The target is the Seven-in-absentia protein TRAF-like domain-containing protein from Mesangiospermae.

Target sequence: MVFNCFGRQFCLHFEAFQLGMAPSYMAFLRFMGDDNEAKKFSYSLEVGGNGRKLIWQGIPRSIRDGHRKVRDSQDGAGLIIQRSLALYFSGGYRQELKLRVTGRILKEE

Starting nanobody (VHH), numbered sequentially along the chain, as is the target: QLQLVESGGGLVQAGGSMRLSCAASRNIVNYLVGWHRQAPGKQRELVAKIVFGSTAYADSVKGRFTISRDNTKNTVYLQMNSLKVEDTAVYYCAASSFSSQTYYWGQGTQVTVSS

The two are predicted to dock like this:
Amino acid sequence: MVFNCFGRQFCLHFEAFQLGMAPSYMAFLRFMGDDNEAKKFSYSLEVGGNGRKLIWQGIPRSIRDGHRKVRDSQDGAGLIIQRSLALYFSGGYRQELKLRVTGRILKEE
Amino acid sequence: QLQLVESGGGLVQAGGSMRLSCAASRNIVNYLVGWHRQAPGKQRELVAKIVFGSTAYADSVKGRFTISRDNTKNTVYLQMNSLKVEDTAVYYCAASSFSSQTYYWGQGTQVTVSS
Repeated sequence: MVFNCFGRQFCLHFEAFQLGMAPSYMAFLRFMGDDNEAKKFSYSLEVGGNGRKLIWQGIPRSIRDGHRKVRDSQDGAGLIIQRSLALYFSGGYRQELKLRVTGRILKEE
Repeated sequence: QLQLVESGGGLVQAGGSMRLSCAASRNIVNYLVGWHRQAPGKQRELVAKIVFGSTAYADSVKGRFTISRDNTKNTVYLQMNSLKVEDTAVYYCAASSFSSQTYYWGQGTQVTVSS
């Protein structure tokens, strides 16, 4: 998903992966520009349901970054949600994954 | 509103280290905090920033500077190692939150690196 903000383009990524033994998802933003420009922005992502929510905040990665995969062991890469929790947010027992991810972007002055 | 006070600047020899502190007047756990610097005759530039658990650095300081946060003290630090004369500038702390559109700035602290 691509959207425009501050005259620039951002892409919301949602990727499945294994976190140890747990199937998980990661949500994060990439910035459609170079790394130096990406550092001028910060973002917040929120997902929730059933009276609970998770919030993650970070710095978008440039799309020119060679790491198209989710993981960096030292820094958080995005909002991580175990599949069981994602299903809980989606209405529990239905086994259907329906997540609403909302976010905000700030630009450095 | 939020007030920011920088400290820790001064004179240091090239190759040396220094730690800057940015003390906030209230809890900053939900704030994006950054260090900027302005050398004489130059535009102010972002040096490092921290939001939640993510950090970013200017290319000129990567591997030498580390930004960190102590939420129990409402303080953000900039650890500066392997300092170069080119790092000479006034260093400013700045903060903003996703619920506010207001950007808050400190008064600045001078860092002078001598050869």

Nothing here is measured at the bench: all structures and effects on binding are computed predictions.

## Step 1: Ser54

What does S54L do, replacing a small hydroxyl side chain in the binder's CDR2 loop with a larger, hydrophobic one?

Result: Predicted affinity falls, and the starting design remains the running best. Neither binder can be placed reliably on the target, so no particular contact explains the loss.

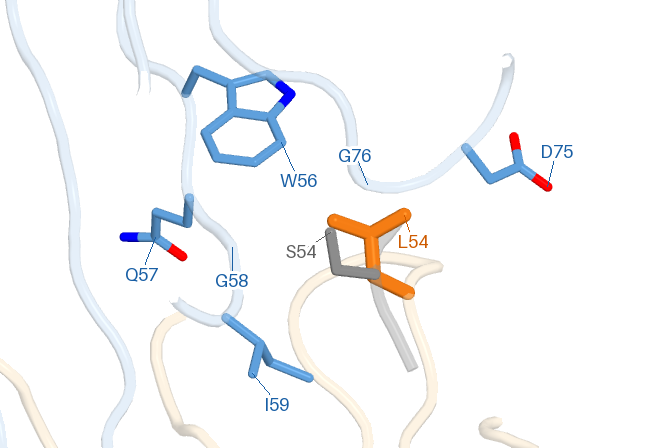
S54L near target residues Trp56 to Ile59, with the old side chain in gray, the new one in orange and the target in blue. Here and below, any dashes link polar atoms that lie close in one sampled model; a bond that most other predictions lack is treated as absent in the text.

## Step 2: Phe52

How does the binder fare with F52T, which trades an aromatic ring in CDR2 for a short, polar side chain?

Result: The mutation is predicted to destabilize the complex and is dropped. Threonine offers less hydrophobic surface and branches close to the backbone, but with both poses uncertain, neither property can be blamed.

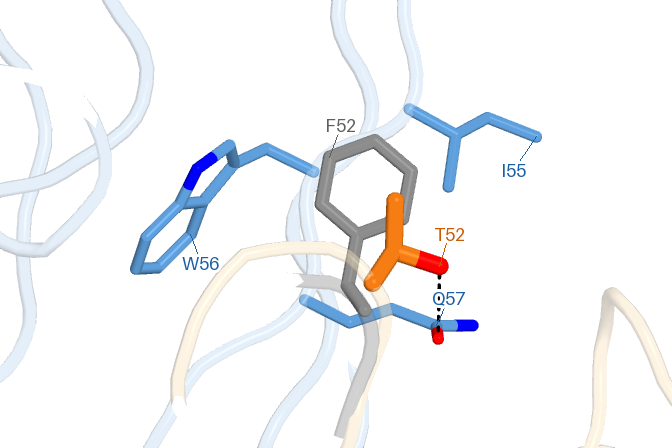
F52T beside target Ile55, Trp56 and Gln57.

## Step 3: Lys49 and Ser97

What happens when K49E+S97D reverses a charge in CDR2 and adds an acidic residue to CDR3?

Result: Predicted affinity falls, so neither mutation is kept. Together they make the binder more negative by three charges. Without a dependable pose before or after, it is unclear which one matters.

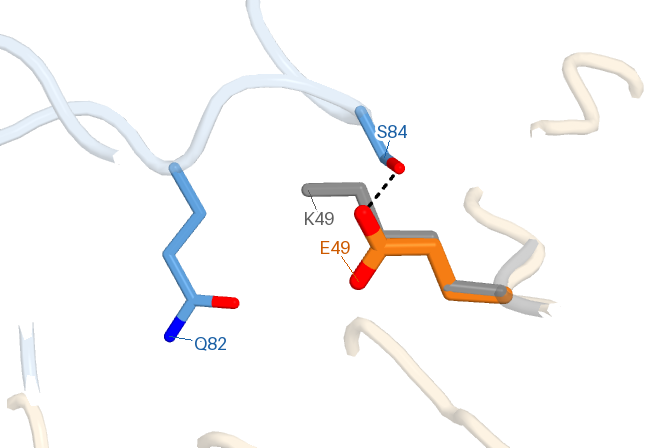
K49E near target Gln82 and Ser84, with the old binder laid onto the new pose.

## Step 4: Phe52 and Ser97

What follows from F52Q+S97Y, which removes a ring from CDR2 and introduces one in CDR3?

Result: This pair is predicted to destabilize the complex, and the starting design stays. Glutamine and tyrosine can both form side-chain hydrogen bonds, but the models are too uncertain to identify any partners.

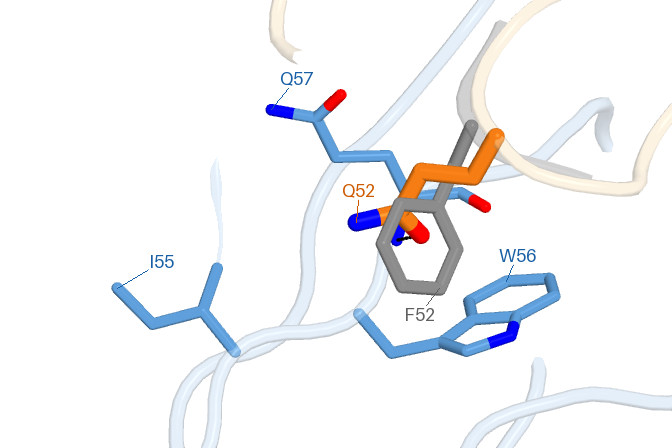
F52Q with target Ile55, Trp56 and Gln57.

## Step 5: Val51 and Ser99

Does it matter if V51I+S99T enlarges one side chain in CDR2 and another in CDR3 by a carbon each?

Result: Yes, predicted affinity falls, and both mutations are set aside. Each preserves the chemical character of its position. The binder's placement remains unresolved, leaving the cause open.

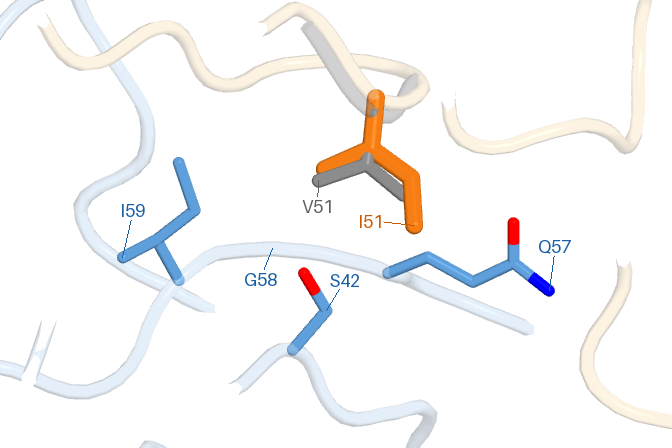
V51I near target Ser42, Gln57, Gly58 and Ile59.

## Step 6: Tyr57

What is the effect of Y57W, an exchange of one aromatic residue for another in the binder's CDR2?

Result: Tryptophan is predicted to destabilize the complex, so tyrosine stays. The new side chain is larger and lacks the hydroxyl group, but there is no trustworthy interface in which to interpret either difference.

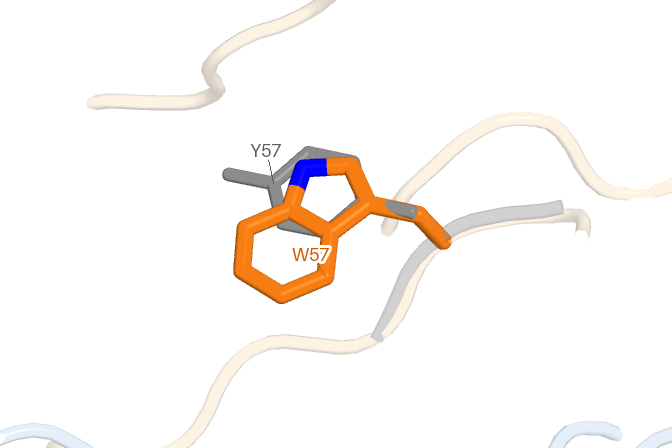
Y57W, with no target residue close enough to be drawn.

## Step 7: Leu32, Phe52, Tyr57 and Phe98

How does L32H+F52W+Y57D+F98Q fare, enlarging one CDR2 ring while putting a more polar residue into each of the three loops?

Result: Predicted affinity falls and the set is discarded. With four simultaneous mutations and no reliable pose, the loss cannot be assigned to any one position.

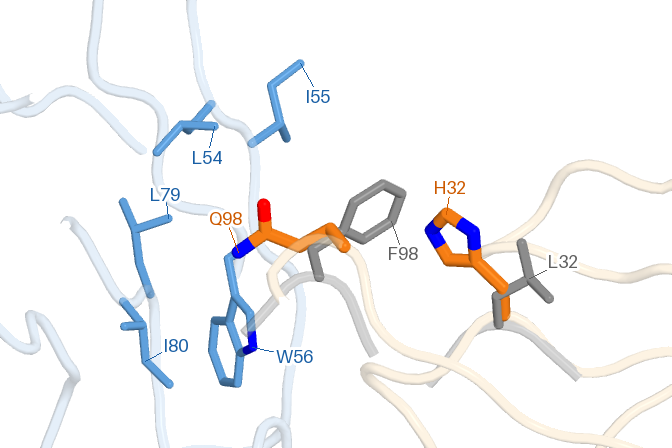
F98Q and L32H near target Leu54, Ile55, Trp56, Leu79 and Ile80, with the old binder laid onto the new pose.

## Step 8: Phe98

What does F98N do on its own, replacing a CDR3 ring with a small amide?

Result: It is predicted to destabilize the complex, and Phe98 is retained. This suggests that the ring contributes something asparagine cannot, although neither model is certain enough to show what.

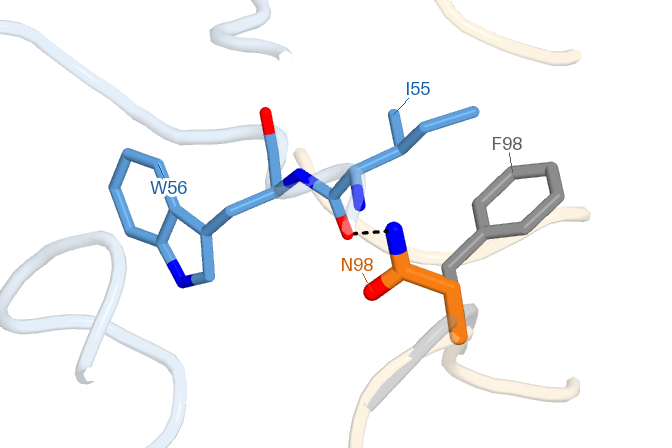
F98N near target Ile55 and Trp56, with the old binder laid onto the new pose.

## Step 9: Tyr57 and Ser97

What comes of Y57E+S97F, which puts an acid in CDR2 and a hydrophobic ring in CDR3?

Result: Predicted affinity falls, leaving the starting design as the running best. The binding geometry is uncertain for both sequences, so contacts offer no explanation.

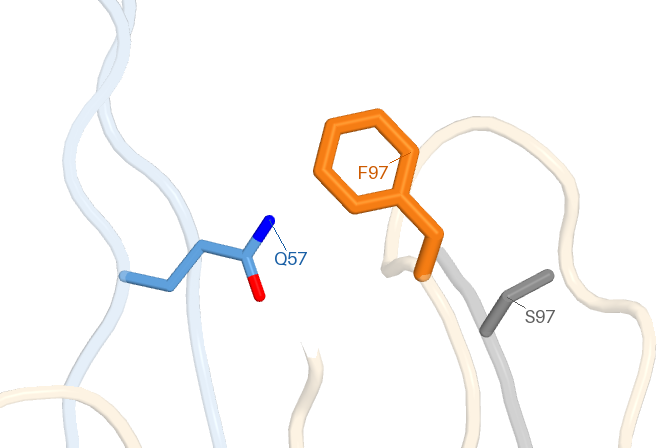
S97F beside target Gln57.

## Step 10: Phe52

What happens when F52G removes this CDR2 side chain altogether?

Result: Predicted affinity rises, and the variant becomes the running best. The binder now adopts a credible pose, in which Gly52 only grazes target Gln57. The gain is therefore unlikely to come from glycine's own contacts.

Simply shrinking the residue is not enough, since threonine fares worse than phenylalanine. Perhaps the loop needs the clearance or backbone freedom that only glycine offers, allowing neighboring residues to settle against the target.

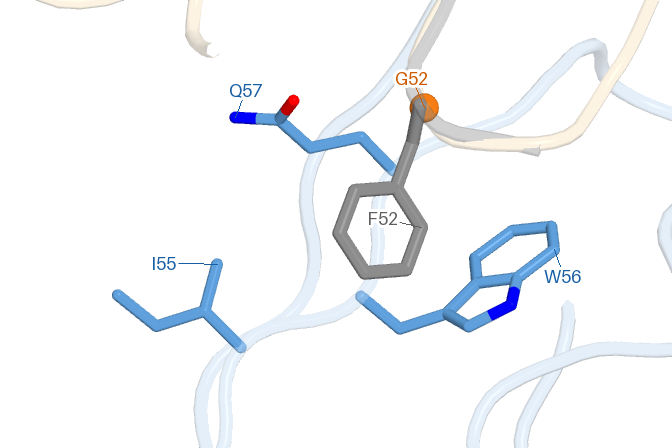
F52G beside target Ile55, Trp56 and Gln57.

## Step 11: Ser54 and Phe98

How does the running best respond to S54L+F98Q, which adds hydrophobic bulk to CDR2 and swaps the CDR3 ring for an amide?

Result: Predicted affinity falls sharply, and neither mutation is kept. Beforehand, binder Ser54 rests against target Ile59. Binder Phe98 lies across target Ser42, Tyr43, Ser44, Gln57, Arg104 and Leu106, all in strands, and makes a backbone hydrogen bond to Arg104.

The variant has no reliable pose. Losing the ring's broad contact is a plausible cause, but S54L is also unfavorable alone in step 1.

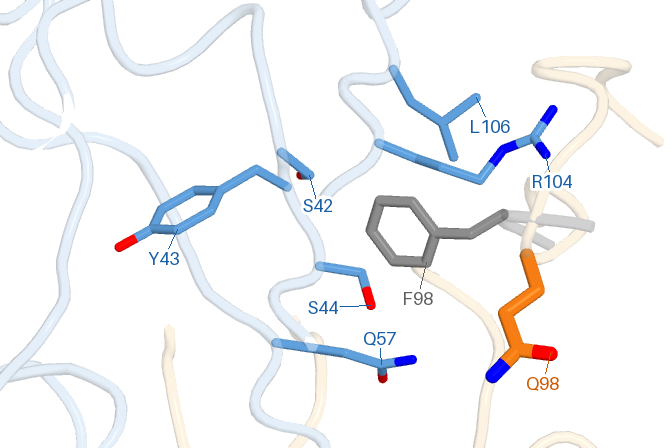
F98Q among target Ser42, Tyr43, Ser44, Gln57, Arg104 and Leu106, with the variant laid onto the earlier design's pose.

## Step 12: Gly53, Ser54, Tyr57 and Ala58

What does G53K+S54A+Y57Q+A58W do, changing charge, polarity and size along CDR2?

Result: The combination is predicted to stabilize the complex greatly, and all four mutations enter the running best. Binder Trp58 packs against target Lys39, which alanine hardly reaches. The other three positions keep their roles: Lys53 brushes target Gln57 and Asp75, Ala54 sits against target Ile59, and the binder's own Gln57 retains a backbone hydrogen bond to target Lys39.

Elsewhere, binder Asn30 gains a backbone hydrogen bond to target Gln57, and framework Leu46 comes to rest on target Glu108 as binder Tyr103 stops packing there. Binder Lys62 also no longer sits near the like charge of target Lys39. A broad indole ring suits lysine's long side chain, making Trp58 a likely contributor, though this step does not isolate it.

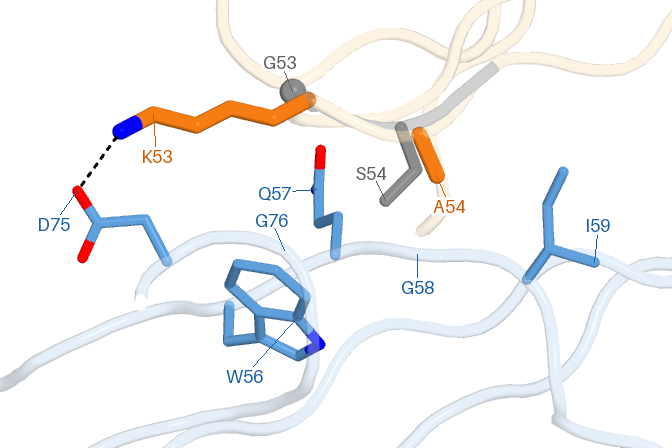
S54A and G53K near target Trp56 to Ile59, Asp75 and Gly76.

## Step 13: Trp58

What changes when W58T replaces the large CDR2 ring with a short, branched side chain?

Result: Predicted affinity falls steeply, so Trp58 stays. Threonine loses the packing against target Lys39 and finds no lasting contact of its own. Binder Lys62 again lies close to Lys39, pairing two positive charges, and binder Leu46 loses its contact with target Glu108.

This single mutation supports a major role for tryptophan. It probably both covers Lys39 and helps hold the binder in a favorable orientation.

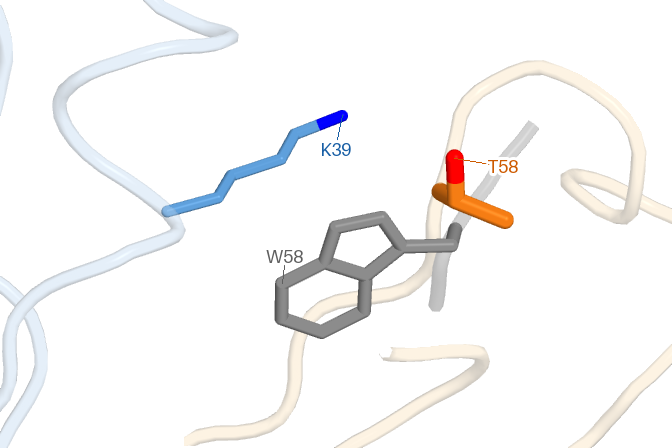
W58T beside target Lys39.

## Step 14: Asn30, Lys49, Thr55 and Ala56

What is the effect of N30K+K49W+T55M+A56I, which adds a charge to CDR1 and three bulky hydrophobic residues to CDR2?

Result: The set is predicted to destabilize the complex severely and is rejected. In the running best, binder Lys49 hydrogen-bonds to target Ser42 and to the backbone of Lys39 and Phe41, packs against Ile59 and Glu108, and forms a salt bridge with Glu108. Binder Asn30 has its backbone bond to target Gln57, Thr55 skims target Ile59, and Ala56 lies against target Lys39.

The variant can no longer be placed with confidence. Tryptophan could not reproduce lysine's polar network, which may explain much of the loss, but the other mutations may contribute too.

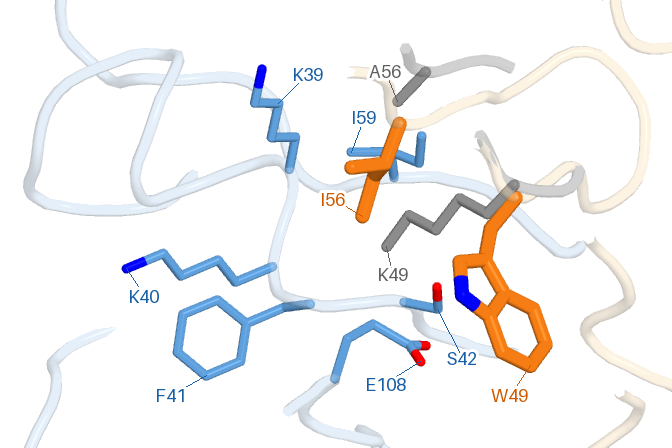
K49W and A56I near target Lys39 to Ser42, Ile59 and Glu108, with the variant laid onto the earlier design's pose.

## Step 15: Phe98

How does the binder fare when F98T puts a small, polar residue at this CDR3 position?

Result: Predicted affinity falls, and Phe98 is kept. The packing across the target's strands and the backbone hydrogen bond to target Arg104 both disappear. The binder takes a different pose, in which Thr98 has no consistent partner. Together with F98N, this suggests that a large, flat side chain helps anchor CDR3 at this site.

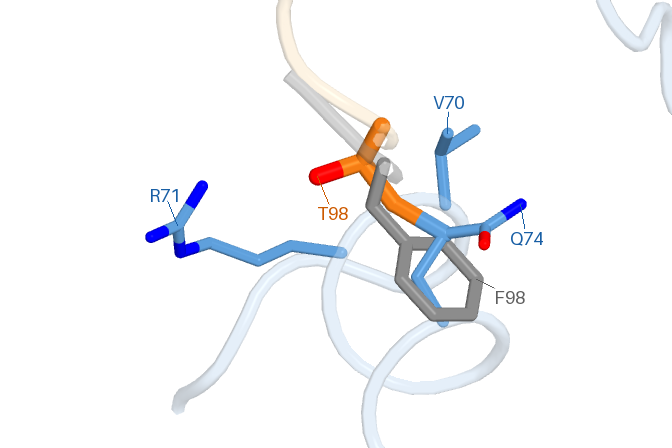
F98T near target Val70, Arg71 and Gln74, with the old binder laid onto the new pose.

## Step 16: Ala54 and Tyr103

What follows from A54S+Y103R, which restores serine in CDR2 and adds a positive charge to CDR3?

Result: Predicted affinity rises, and both mutations join the running best. Where binder Tyr103 makes a hydrogen bond to target Glu108, arginine forms a salt bridge. Position 54 contacts target Ile59 as either alanine or serine, while binder Leu32 shifts its packing from target Glu108 to Leu106.

Pairing opposite charges is the likeliest source of the gain, although neither mutation is tested alone.

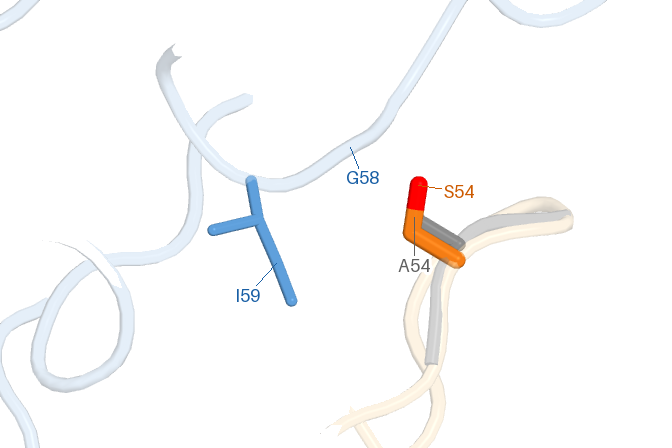
A54S beside target Gly58 and Ile59.

## Step 17: Asn30, Gly52, Gln101 and Arg103

What happens with N30G+G52V+Q101S+R103Y, which alters all three loops at once?

Result: There is a large fall in predicted affinity, and the running best is unchanged. Before the mutations, binder Asn30 makes a backbone hydrogen bond to target Gln57, and Arg103 pairs with target Glu108. Gly52 lightly touches target Gln57, as Gln101 does target Arg104, Ile105 and Leu106.

Afterward, no dependable pose remains. Tyrosine cannot form the salt bridge, and valine may crowd or stiffen the loop at position 52, but the individual effects cannot be separated.

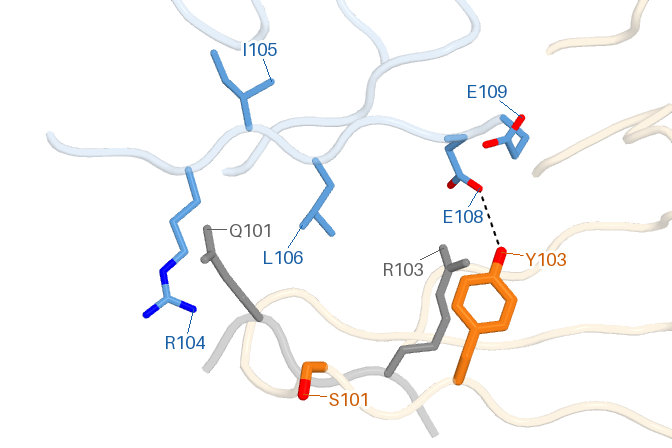
R103Y and Q101S near target Arg104, Ile105, Leu106, Glu108 and Glu109.

## Step 18: Val51 and Ser54

What does V51H+S54V do, bringing a polar ring and a branched hydrophobic side chain into CDR2?

Result: The pair is predicted to destabilize the complex strongly and is not carried forward. Binder Val51 nestles against target Ser42, Gln57, Gly58 and Ile59, and binder Ser54 also meets Ile59. The variant's placement is uncertain. Both replacements are larger, so crowding at this closely fitted surface is a reasonable guess.

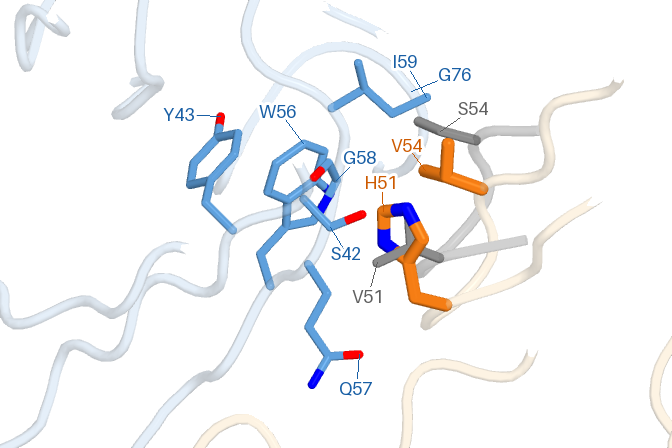
V51H and S54V near target Ser42, Tyr43 and Trp56 to Ile59.

## Step 19: Ser97, Phe98, Ser99 and Arg103

How does S97N+F98W+S99A+R103S fare, enlarging the CDR3 ring, changing both its neighbors and removing a positive charge?

Result: Predicted affinity falls a long way, and the set is dropped. Binder Trp98 covers the same six target residues as phenylalanine and makes a backbone hydrogen bond to target Arg104, but contacts around it thin out. Ala99 only brushes Arg104, losing the backbone bond made by Ser99. Asn97 gives up serine's faint contact with target Leu106, and Ser103 offers nothing in place of the salt bridge to target Glu108. Binder Asn30 also loses its bond to target Gln57.

The lost polar contacts may account for the outcome, so tryptophan at position 98 cannot be judged on its own.

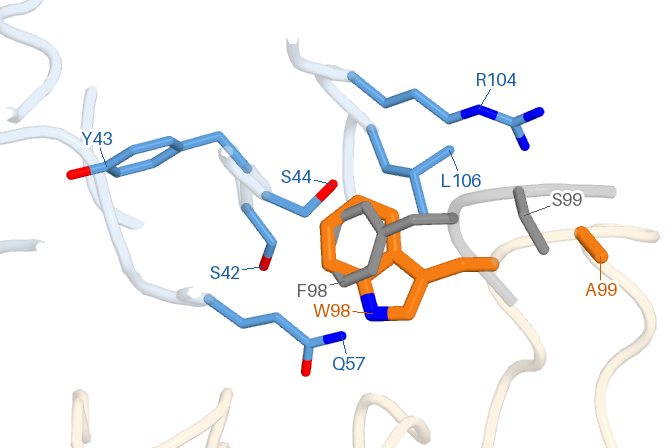
F98W and S99A among target Ser42, Tyr43, Ser44, Gln57, Arg104 and Leu106.

## What the predictions favor

The best design overall comes from step 16. It differs from the start by F52G+G53K+Y57Q+A58W+Y103R and has much higher predicted affinity, with an interface modelled at moderate confidence.

Final sequence: QLQLVESGGGLVQAGGSMRLSCAASRNIVNYLVGWHRQAPGKQRELVAKIVGKSTAQWDSVKGRFTISRDNTKNTVYLQMNSLKVEDTAVYYCAASSFSSQTRYWGQGTQVTVSS

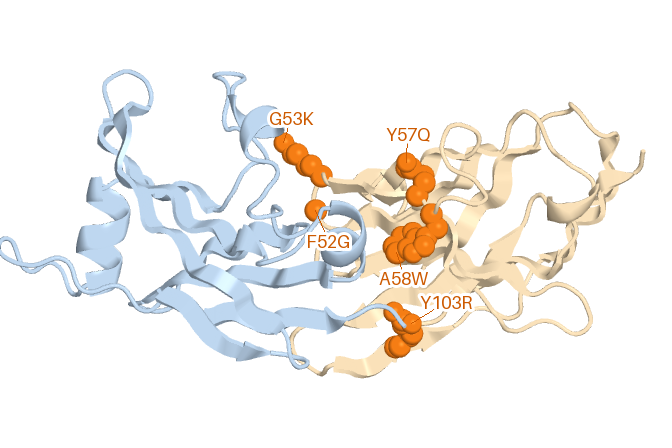
The whole final complex, with the target in pale blue, the binder in pale orange and the side chains that differ from the start as orange spheres.

The predictions favor two aromatic anchors on the binder. Phe98 spreads across the target's strands at Ser42 to Ser44, Gln57, Arg104 and Leu106, while Trp58 lies against the helical target residue Lys39. Replacing either with threonine lowers predicted affinity.

Around these anchors, the favored design matches the target's polar groups. Binder Arg103 pairs with target Glu108, framework Asp59 pairs with target Lys39, and binder Lys49 hydrogen-bonds to target Ser42 and the backbone of Lys39 and Phe41. Binder Asn30, Gln57 and Ser99 add backbone hydrogen bonds, and Leu32 and Leu46 add packing. These roles rest on modelled contacts and, where tested, mostly on combined mutations.

Where CDR2 meets target Gln57 to Ile59, the predictions favor compact binder residues: valine at 51, glycine at 52, and serine or alanine at 54. They argue against adding bulk at those three positions, putting small polar residues in place of the aromatic anchors, or giving up the positive charges at 49 and 103.